Reading a nanobody interface on an Mrr domain protein

The surface this nanobody covers lies mostly at the C-terminal end of its target: an acidic helix, the chain's last residue and a nearby turn, with aromatic side chains among the charges. The target is a type IV restriction endonuclease Mrr domain-containing protein from Bacteroidota, possibly just one domain of it. All structures and binding outcomes here are computed predictions, not measurements.

Target sequence: MPRPPENINAEISPREFELLVKDYLLNLGKELNTFTATHDIKIHRVDGEYQIDVFAEFEFLGASFKVLIECKRYKNKVKREVVQLLFDKLRATGSHKGLIFSTSGFQEGAITFAKEHGIALIRVIEGKYNYFTKSTNHPNFQPPPWADTPKYVGEYCNDKYIAYLQDGHLEPLKEFLFD

Starting nanobody: EVQLLESGGGLVQAGDSLRLSCAASGRTISTYRMGWFRQAPGKEREFVAAITRKVKFTYYADSVKGRFTISRDNAKNTVYLQMNSLKPEDTAIYYCAAAKGGAYSMRHSADVVDYWGQGTQVTVSS

Predicted complex (target, then binder):
């Protein structure tokens, strides 16, 4: 098996990455009432202005839910303090849940913090390198020859689950948001 | 830390029902997704059922769907597995599981489980 590149940064620009993430969230929006997802928004509060890469808002059981999504196209793994910043943004904006999508993955301290604070961490890789995900201790999964390989997959780091971002593998997203 | 203790196992005839209980101590299970796994002799531990914190999502192995029902009572700090129409193939040690990660992922890997119970034997004779 060829060794995967460290990340997808050479293939995808920062804006393309943010739009990939927005499109994944819009698939969930097809199942919800009053769903919106806005790219590159500023939220104004009494204590200042908060920049959000993707902001999703929807109604569930008569209540409005706000979700903050950050897209980190970094060379190195995302550190704990990046996740702490998102948590602070959640509190400051009155938002309910947060997600971080990363092209380079997450440090263990980041995963530990996110697990306790209602933040999902997703590493995005090329689908053809799915066998090298966090579960490489279970090697040799090979899709059938007739199956299309998705261009990108997302590893939900807290859940050890690989989602096909373009094919609507929405179970982890739905459980995260609504449980 | 959470400690999990299963009960309700035993020897039954095919077609019978059993209800397993998993009593938790140390911490409340209200923040955990809960599940049941089983292990037959000579086989790997396999997923049976899982339930989310707020009971909104339940998941079952295909082999037990329609026959088994997972439930939870957070006030009693207890998880249940109602097993109906039991078959000899259901013979196994049944383990209670708790995870901070998603209940959906228990269907795919036991690695998401943070705490395991000691197990209770269920034997179904023909």
């Amino acid at each position: 098996m060829p060794r995967p590149p460290e990340n997808i940064n050479a293939e995808i620009s920062p804006r393309e990455f943010e739009l990939l993430v927005k499109d994944y969230l819009l698939n969930l929006g097809k199942e919800l009432n009053t769903f919106t997802a806005t790219h590159d928004i500023k939220i104004h509060r009494v204590d200042g202005e908060y920049q959000i890469d993707v902001f999703a808002e929807f109604e569930f059981l008569g209540a409005s839910f706000k979700v903050l999504i950050e897209c980190k196209r970094y060379k190195n793994k995302v550190k704990r303090e990046v996740v702490q910043l998102l948590f602070d943004k959640l509190r400051a904006t009155g938002s309910h849940k947060g997600l971080i999508f990363s092209t380079s993955g997450f440090q263990e301290g980041a995963i530990t913090f996110a697990k306790e604070h209602g933040i999902a961490l997703i590493r995005v890789i090329e689908g053809k390198y799915n066998y090298f995900t966090k579960s490489t201790n279970h090697p040799n999964f090979q899709p059938p020859p007739w199956a299309d390989t998705p261009k990108y997959v997302g590893e939900y780091c807290n859940d050890k689950y690989i989602a096909y971002l373009q094919d609507g593998h929405l179970e982890p997203l739905k459980e995260f948001l609504f449980d | 830390e959470v400690q999990l203790l299963e009960s309700g196992g035993g020897l039954v005839q095919a077609g019978d029902s059993l209800r397993l209980s998993c009593a938790a101590s140390g911490r409340t299970i209200s923040t955990y997704r809960m599940g049941w796994f089983r292990q037959a002799p000579g086989k790997e531990r396999e997923f049976v059922a899982a339930i989310t914190r707020k009971v909104k999502f339940t998941y079952y192995a295909d082999s037990v769907k329609g026959r088994f029902t997972i439930s939870r009572d957070n006030a009693k700090n207890t998880v249940y597995l109602q097993m109906n129409s039991l078959k000899p193939e259901d013979t196994a040690i049944y383990y209670c599981a708790a995870a901070k990660g998603g209940a959906y992922s228990m269907r795919h890997s036991a690695d998401v489980v943070d705490y395991w119970g000691q197990g209770t034997q269920v034997t179904v004779s023909s």

Numbering runs sequentially along each chain, with no antibody scheme. At the start, the binder's CDR1 and CDR2 gather around the target's terminal D179, while CDR3 lies across target D159, Y161, P172 and E175. Every substitution is in the binder, and each trial is made from and compared with the template, the best design so far.

What does K54R/Y59N do to CDR2? It comes out far behind in the prediction. In the template, binder K54 rests against target D179 and hydrogen bonds to it through the backbone, while binder Y59 hydrogen bonds to target E175. The variant has no reliable placement on the target. Arginine preserves the charge, but asparagine may be too short to replace the tyrosine's bond. Either change could be responsible.

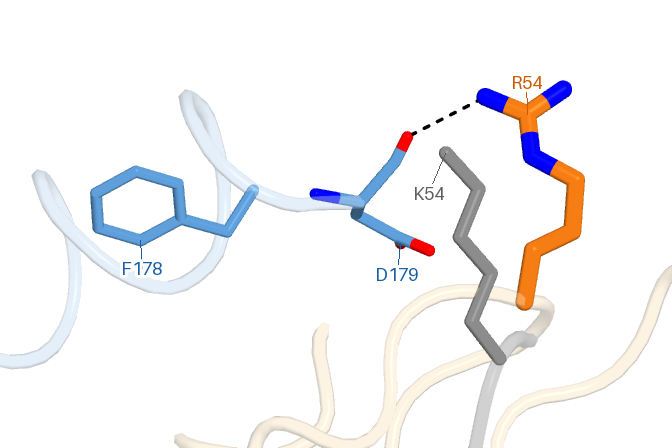
K54R beside target F178 and D179, with the old side chain gray, the new one orange and target residues blue. Here and below, any dashes link polar atoms that lie close in one sampled model; some don't hold up in repeat predictions, and the text doesn't count them.

How does R33Y/R107N fare? It too lands far behind in the prediction, with no dependable bound structure. Binder R33, in CDR1, forms a salt bridge with target D179 that neutral tyrosine cannot make. R107, in CDR3, has no steady contact in this template. The missing bridge is a natural suspect, although both substitutions remove positive charge from a binder facing an acidic surface.

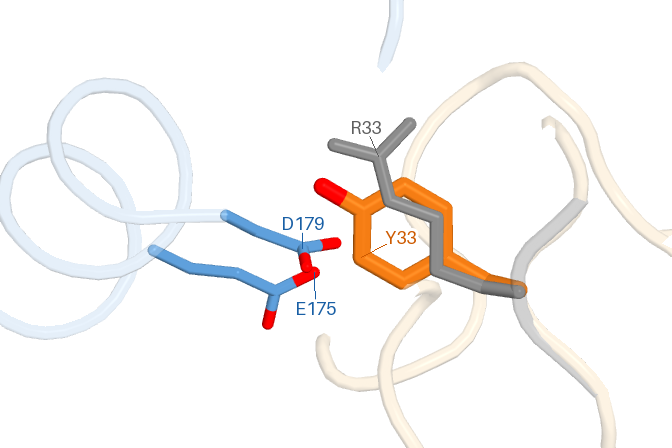
R33Y, laid onto the template's pose, with target E175 and D179.

What follows from V55G in CDR2? The variant comes out behind in the prediction. Neither valine nor glycine holds a contact with the target, yet three contacts vanish elsewhere: binder K54's packing on D179, Y59's hydrogen bond to E175 and Y104's packing on P172. Glycine allows the backbone more freedom, so the valine may help by keeping the loop in shape.

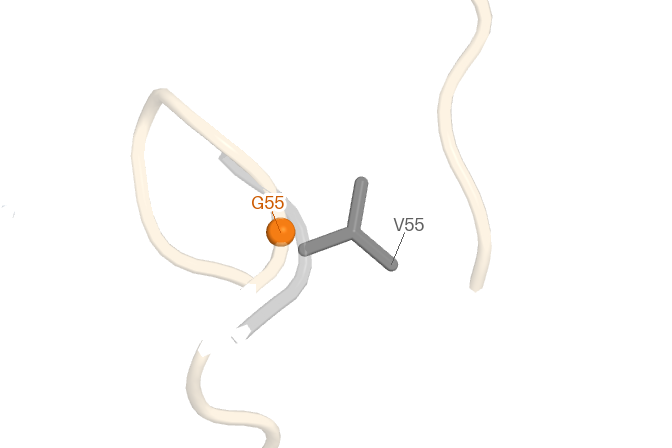
V55G, with no target residue close enough to be drawn.

What happens with G102L/S109N in CDR3? The pair comes out ahead in the prediction and becomes the template. Binder G102 offered only a backbone hydrogen bond to target D159. Leucine keeps that bond and adds packing against D159, P172, E175 and F176, whereas N109 merely grazes target K160, where serine had no steady contact. A nonpolar side chain filling the space beside proline and phenylalanine is the likelier explanation, but neither substitution is tested alone.

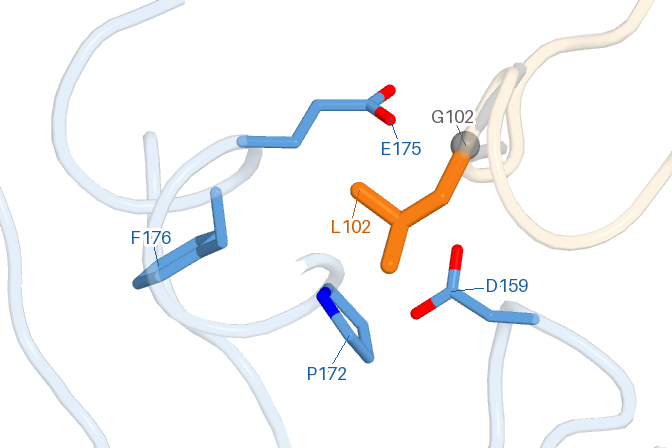
G102L among target D159, P172, E175 and F176.

And G101A, next door? The prediction puts it ahead, and it joins L102 and N109 in the template. Glycine only brushed target N158 and D159, while alanine's methyl group settles against D159. Binder S105 gains a hydrogen bond to D159, though a salt bridge that binder R107 had formed with target E171 is lost. The methyl probably fills a small gap and may also stiffen CDR3.

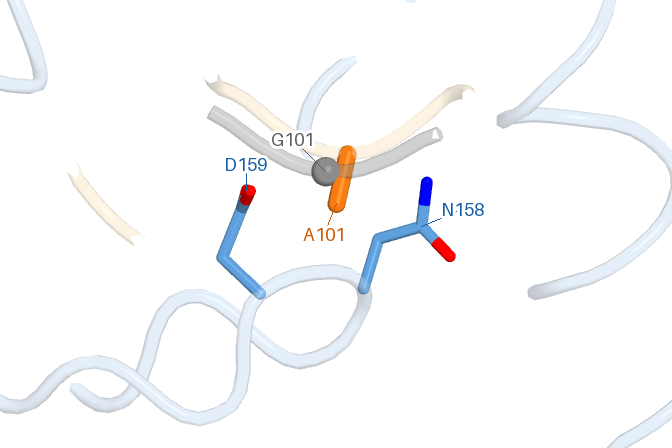
G101A beside target N158 and D159.

Does T52S make a difference in CDR2? It comes out about level in the prediction, so the template keeps threonine. Serine retains the packing on target E175 and D179 and adds a hydrogen bond to D179. Binder K54 and F57 gain contact with target D179 and K174 respectively, while binder K56 and K100 stop packing on F178 and K115. The gains and losses appear to cancel.

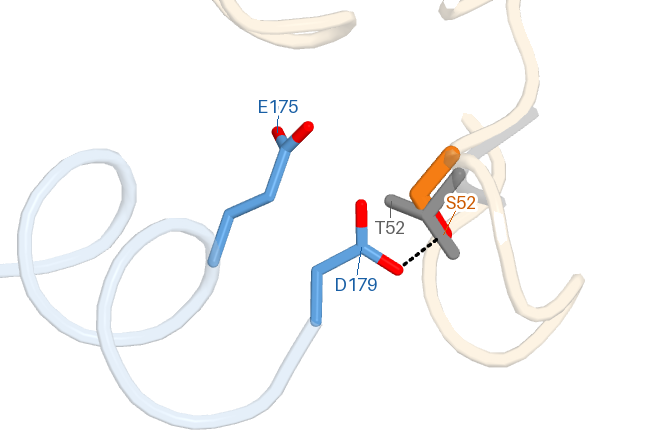
T52S beside target E175 and D179.

What of the combination T52S/Y104F? It falls far behind in the prediction, and no convincing complex emerges. In the template, binder Y104 of CDR3 lays its ring against target Y161, E171 and P172, and its backbone hydrogen bonds to E175. Since T52S alone is neutral, suspicion falls on the loss of the tyrosine hydroxyl.

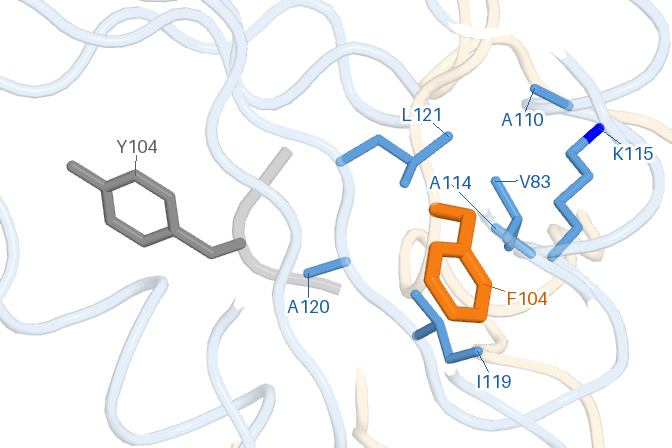
Y104F, laid onto the template's pose, with target residues including A114, K115 and I119.

How does Y104F do by itself? Far behind is again the predicted outcome, with the binder's position uncertain. This substitution is therefore enough to upset the present template. The contacts do not explain why: phenylalanine has both the ring and the backbone that make the tyrosine's contacts.

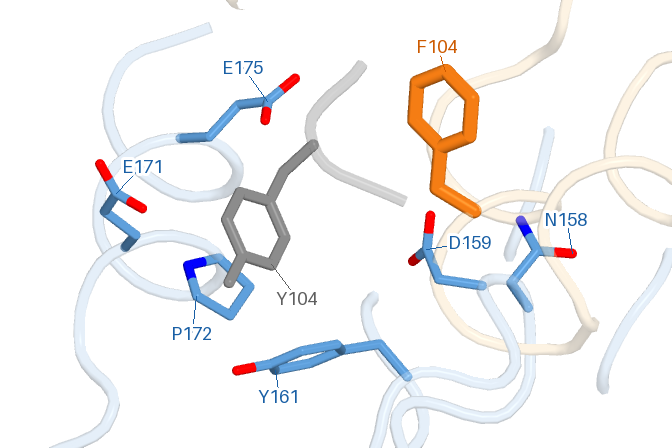
Y104F, laid onto the template's pose, with target Y161, E171, P172 and E175 among the residues drawn.

Where does T52S/V55G/Y104F land? It finishes far behind in the prediction, without a settled pose. Both V55G and Y104F have already cost ground individually, and serine at 52 does not make up for them. A looser CDR2 may be compounding a disturbance in CDR3.

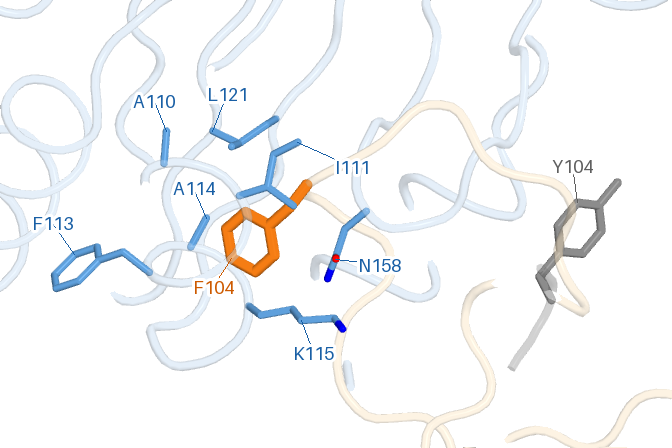
Y104F, laid onto the template's pose, with target residues including I111, F113 and K115.

What does V55G/K56R/Y104F yield? The prediction leaves it far behind and cannot place it reliably. Binder K56, in CDR2, lies against target F178. Arginine can also lie along an aromatic ring, but its own effect cannot be read here, because Y104F alone produces a drop of this kind.

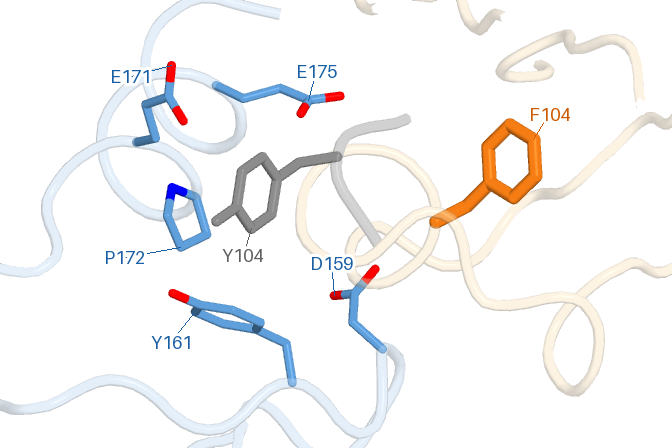
Y104F, laid onto the template's pose, with target residues including D159, Y161 and E175.

How is R33K/S105T received? It comes out far behind in the prediction, with no trustworthy pose. Lysine keeps the charge of binder R33 but is shorter and lacks the forked tip that suits a carboxylate such as target D179. Threonine keeps the hydroxyl of binder S105 but adds a methyl where serine already presses on target D159. Lost reach, crowding or both may be at work.

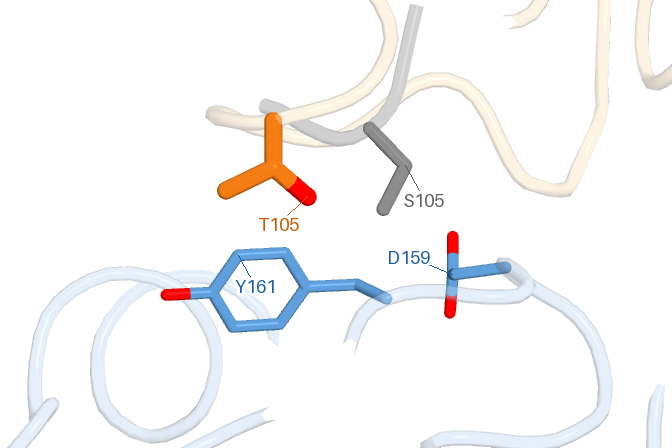
S105T, laid onto the template's pose, with target D159 and Y161.

What about R53K/L102F? This pair also ends up far behind in the prediction, and its placement is unresolved. Binder R53, in CDR2, holds target D179 through a salt bridge, packing and hydrogen bonds, despite lying near the like charge of target K97. Lysine may not reproduce that network. Phenylalanine, meanwhile, may be too broad and rigid for leucine's niche beside target P172 and F176.

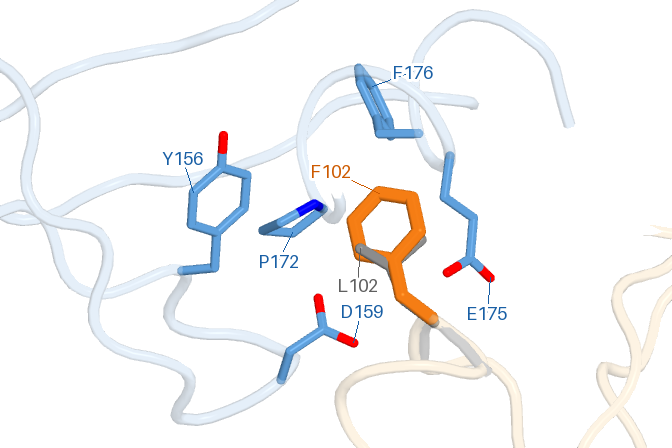
L102F, laid onto the template's pose, with target Y156, D159, P172, E175 and F176.

What comes of T52R/K100H/L102P? The prediction ranks it far behind and finds no firm pose. Arginine adds bulk where binder T52 sits against target E175 and D179. Histidine, mostly neutral, is a poor replacement for binder K100 in its salt bridge with target E116. Proline restricts the CDR3 backbone and lacks the amide hydrogen that L102 may use in bonding to D159. Their shares cannot be separated.

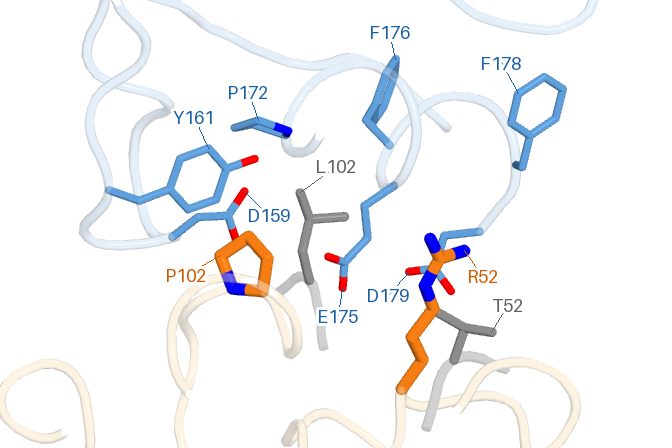
L102P and T52R, with target residues including D159, P172, F176 and D179.

How does R53Y/A101W/D114E compare? It comes out behind in the prediction, with the binder shifted on the target. Y53 keeps only a backbone hydrogen bond to target D179, and E114 loses the salt bridge that binder D114 made with target K115. W101 reaches beyond D159 to target K115, A120, N158 and F176, and binder V55 now meets F60 and D179. However, binder L102 loses its backbone bond to D159. The added surface seems not to repay the lost polar contacts.

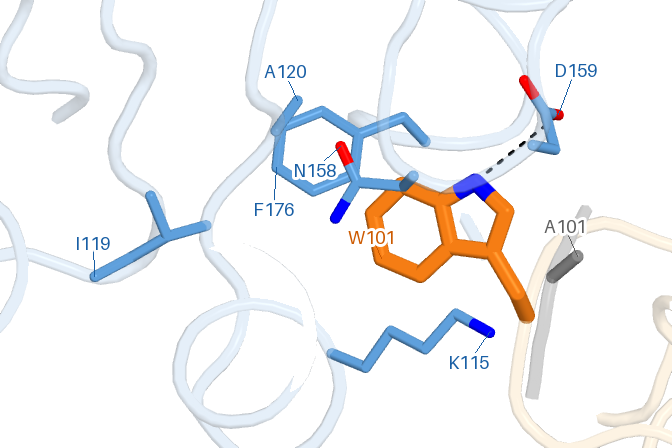
A101W among target K115, I119, A120, N158, D159 and F176.

What does V55G/Y104F give? It trails far behind in the prediction, again lacking a credible pose. With T52 and K56 intact, the result matches both triples containing this pair, so neither T52S nor K56R is needed to explain those outcomes.

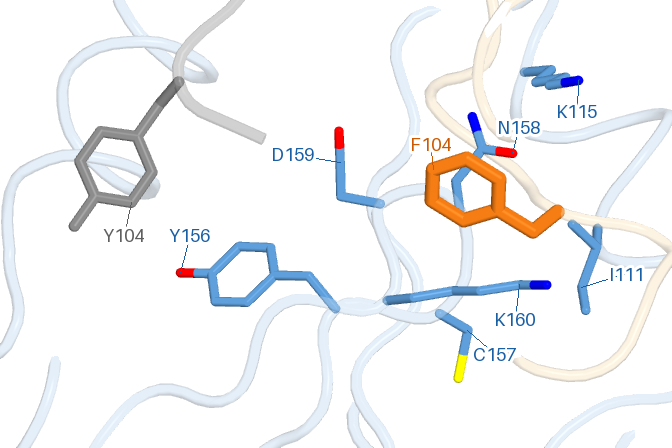
Y104F, laid onto the template's pose, with target residues including Y156, N158 and D159.

What is the effect of A103R in CDR3? The variant comes out far behind in the prediction, with no well-defined complex. Binder A103 hydrogen bonds to target E175 through its backbone, which holds it close to the surface. Arginine's charge suits the acidic neighborhood, but its length probably cannot be accommodated there.

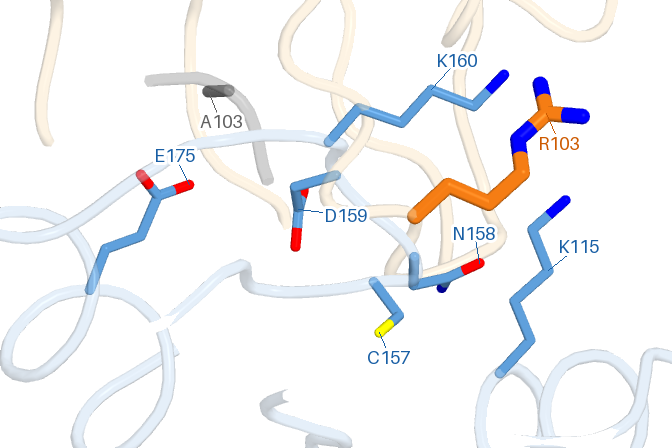
A103R, laid onto the template's pose, with target residues including N158, D159 and E175.

How does T52S/Y104F/S105A turn out? It comes out ahead in the prediction and becomes the template. S52 hydrogen bonds to target D179, and F104 makes all the contacts tyrosine made. A105 still rests on target D159, though without serine's hydrogen bond. Binder R107 regains its salt bridge with E171, and K54 and F57 add packing, while K56 leaves F178. Because T52S/Y104F fell far behind, S105A is what makes the difference in this background. Perhaps shedding both neighboring hydroxyls lets CDR3 settle in a way that shedding only the tyrosine's does not. S105A alone is untested.

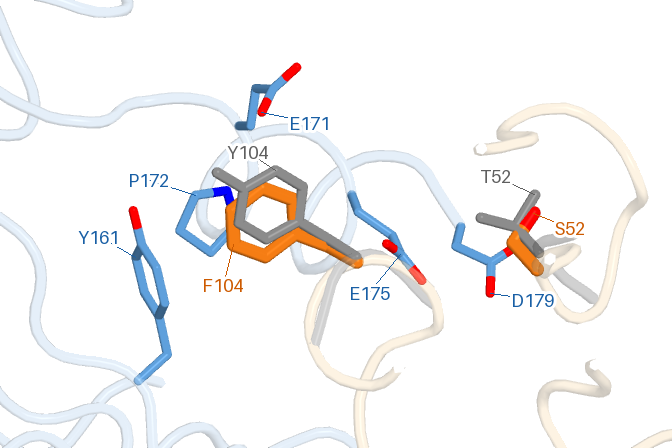
Y104F and T52S with target Y161, E171, P172, E175 and D179.

That design is the overall best, far ahead of the start in the prediction, and carries T52S/G101A/G102L/Y104F/S105A/S109N.

Its sequence: EVQLLESGGGLVQAGDSLRLSCAASGRTISTYRMGWFRQAPGKEREFVAAISRKVKFTYYADSVKGRFTISRDNAKNTVYLQMNSLKPEDTAIYYCAAAKALAFAMRHNADVVDYWGQGTQVTVSS

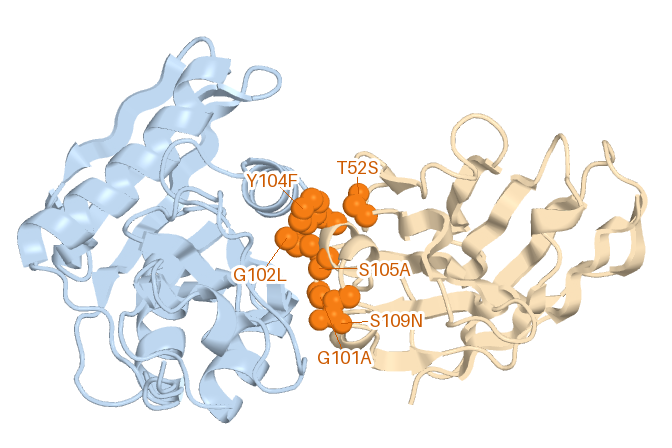
The whole final complex, target pale blue and binder pale orange, with side chains that differ from the start as orange spheres.

The predictions favor a binder that surrounds target D179 with arginines at 33 and 53 and a small hydroxyl side chain at 52, and that meets target E175 with Y59 and the backbone of 103 and 104. In CDR3 they favor a close fit: alanine at 101 and 103, leucine at 102 against target P172 and F176, and an aromatic ring at 104 against Y161 and P172, with phenylalanine favored only alongside A105. Binder K100 and R107 add salt bridges to target E116 and E171. The computed results argue against glycine at 55 and arginine at 103. Less certainly, since those changes came in groups, they also discourage replacing R33, R53 or Y59, or adding further bulk at 52, 101, 102 or 105.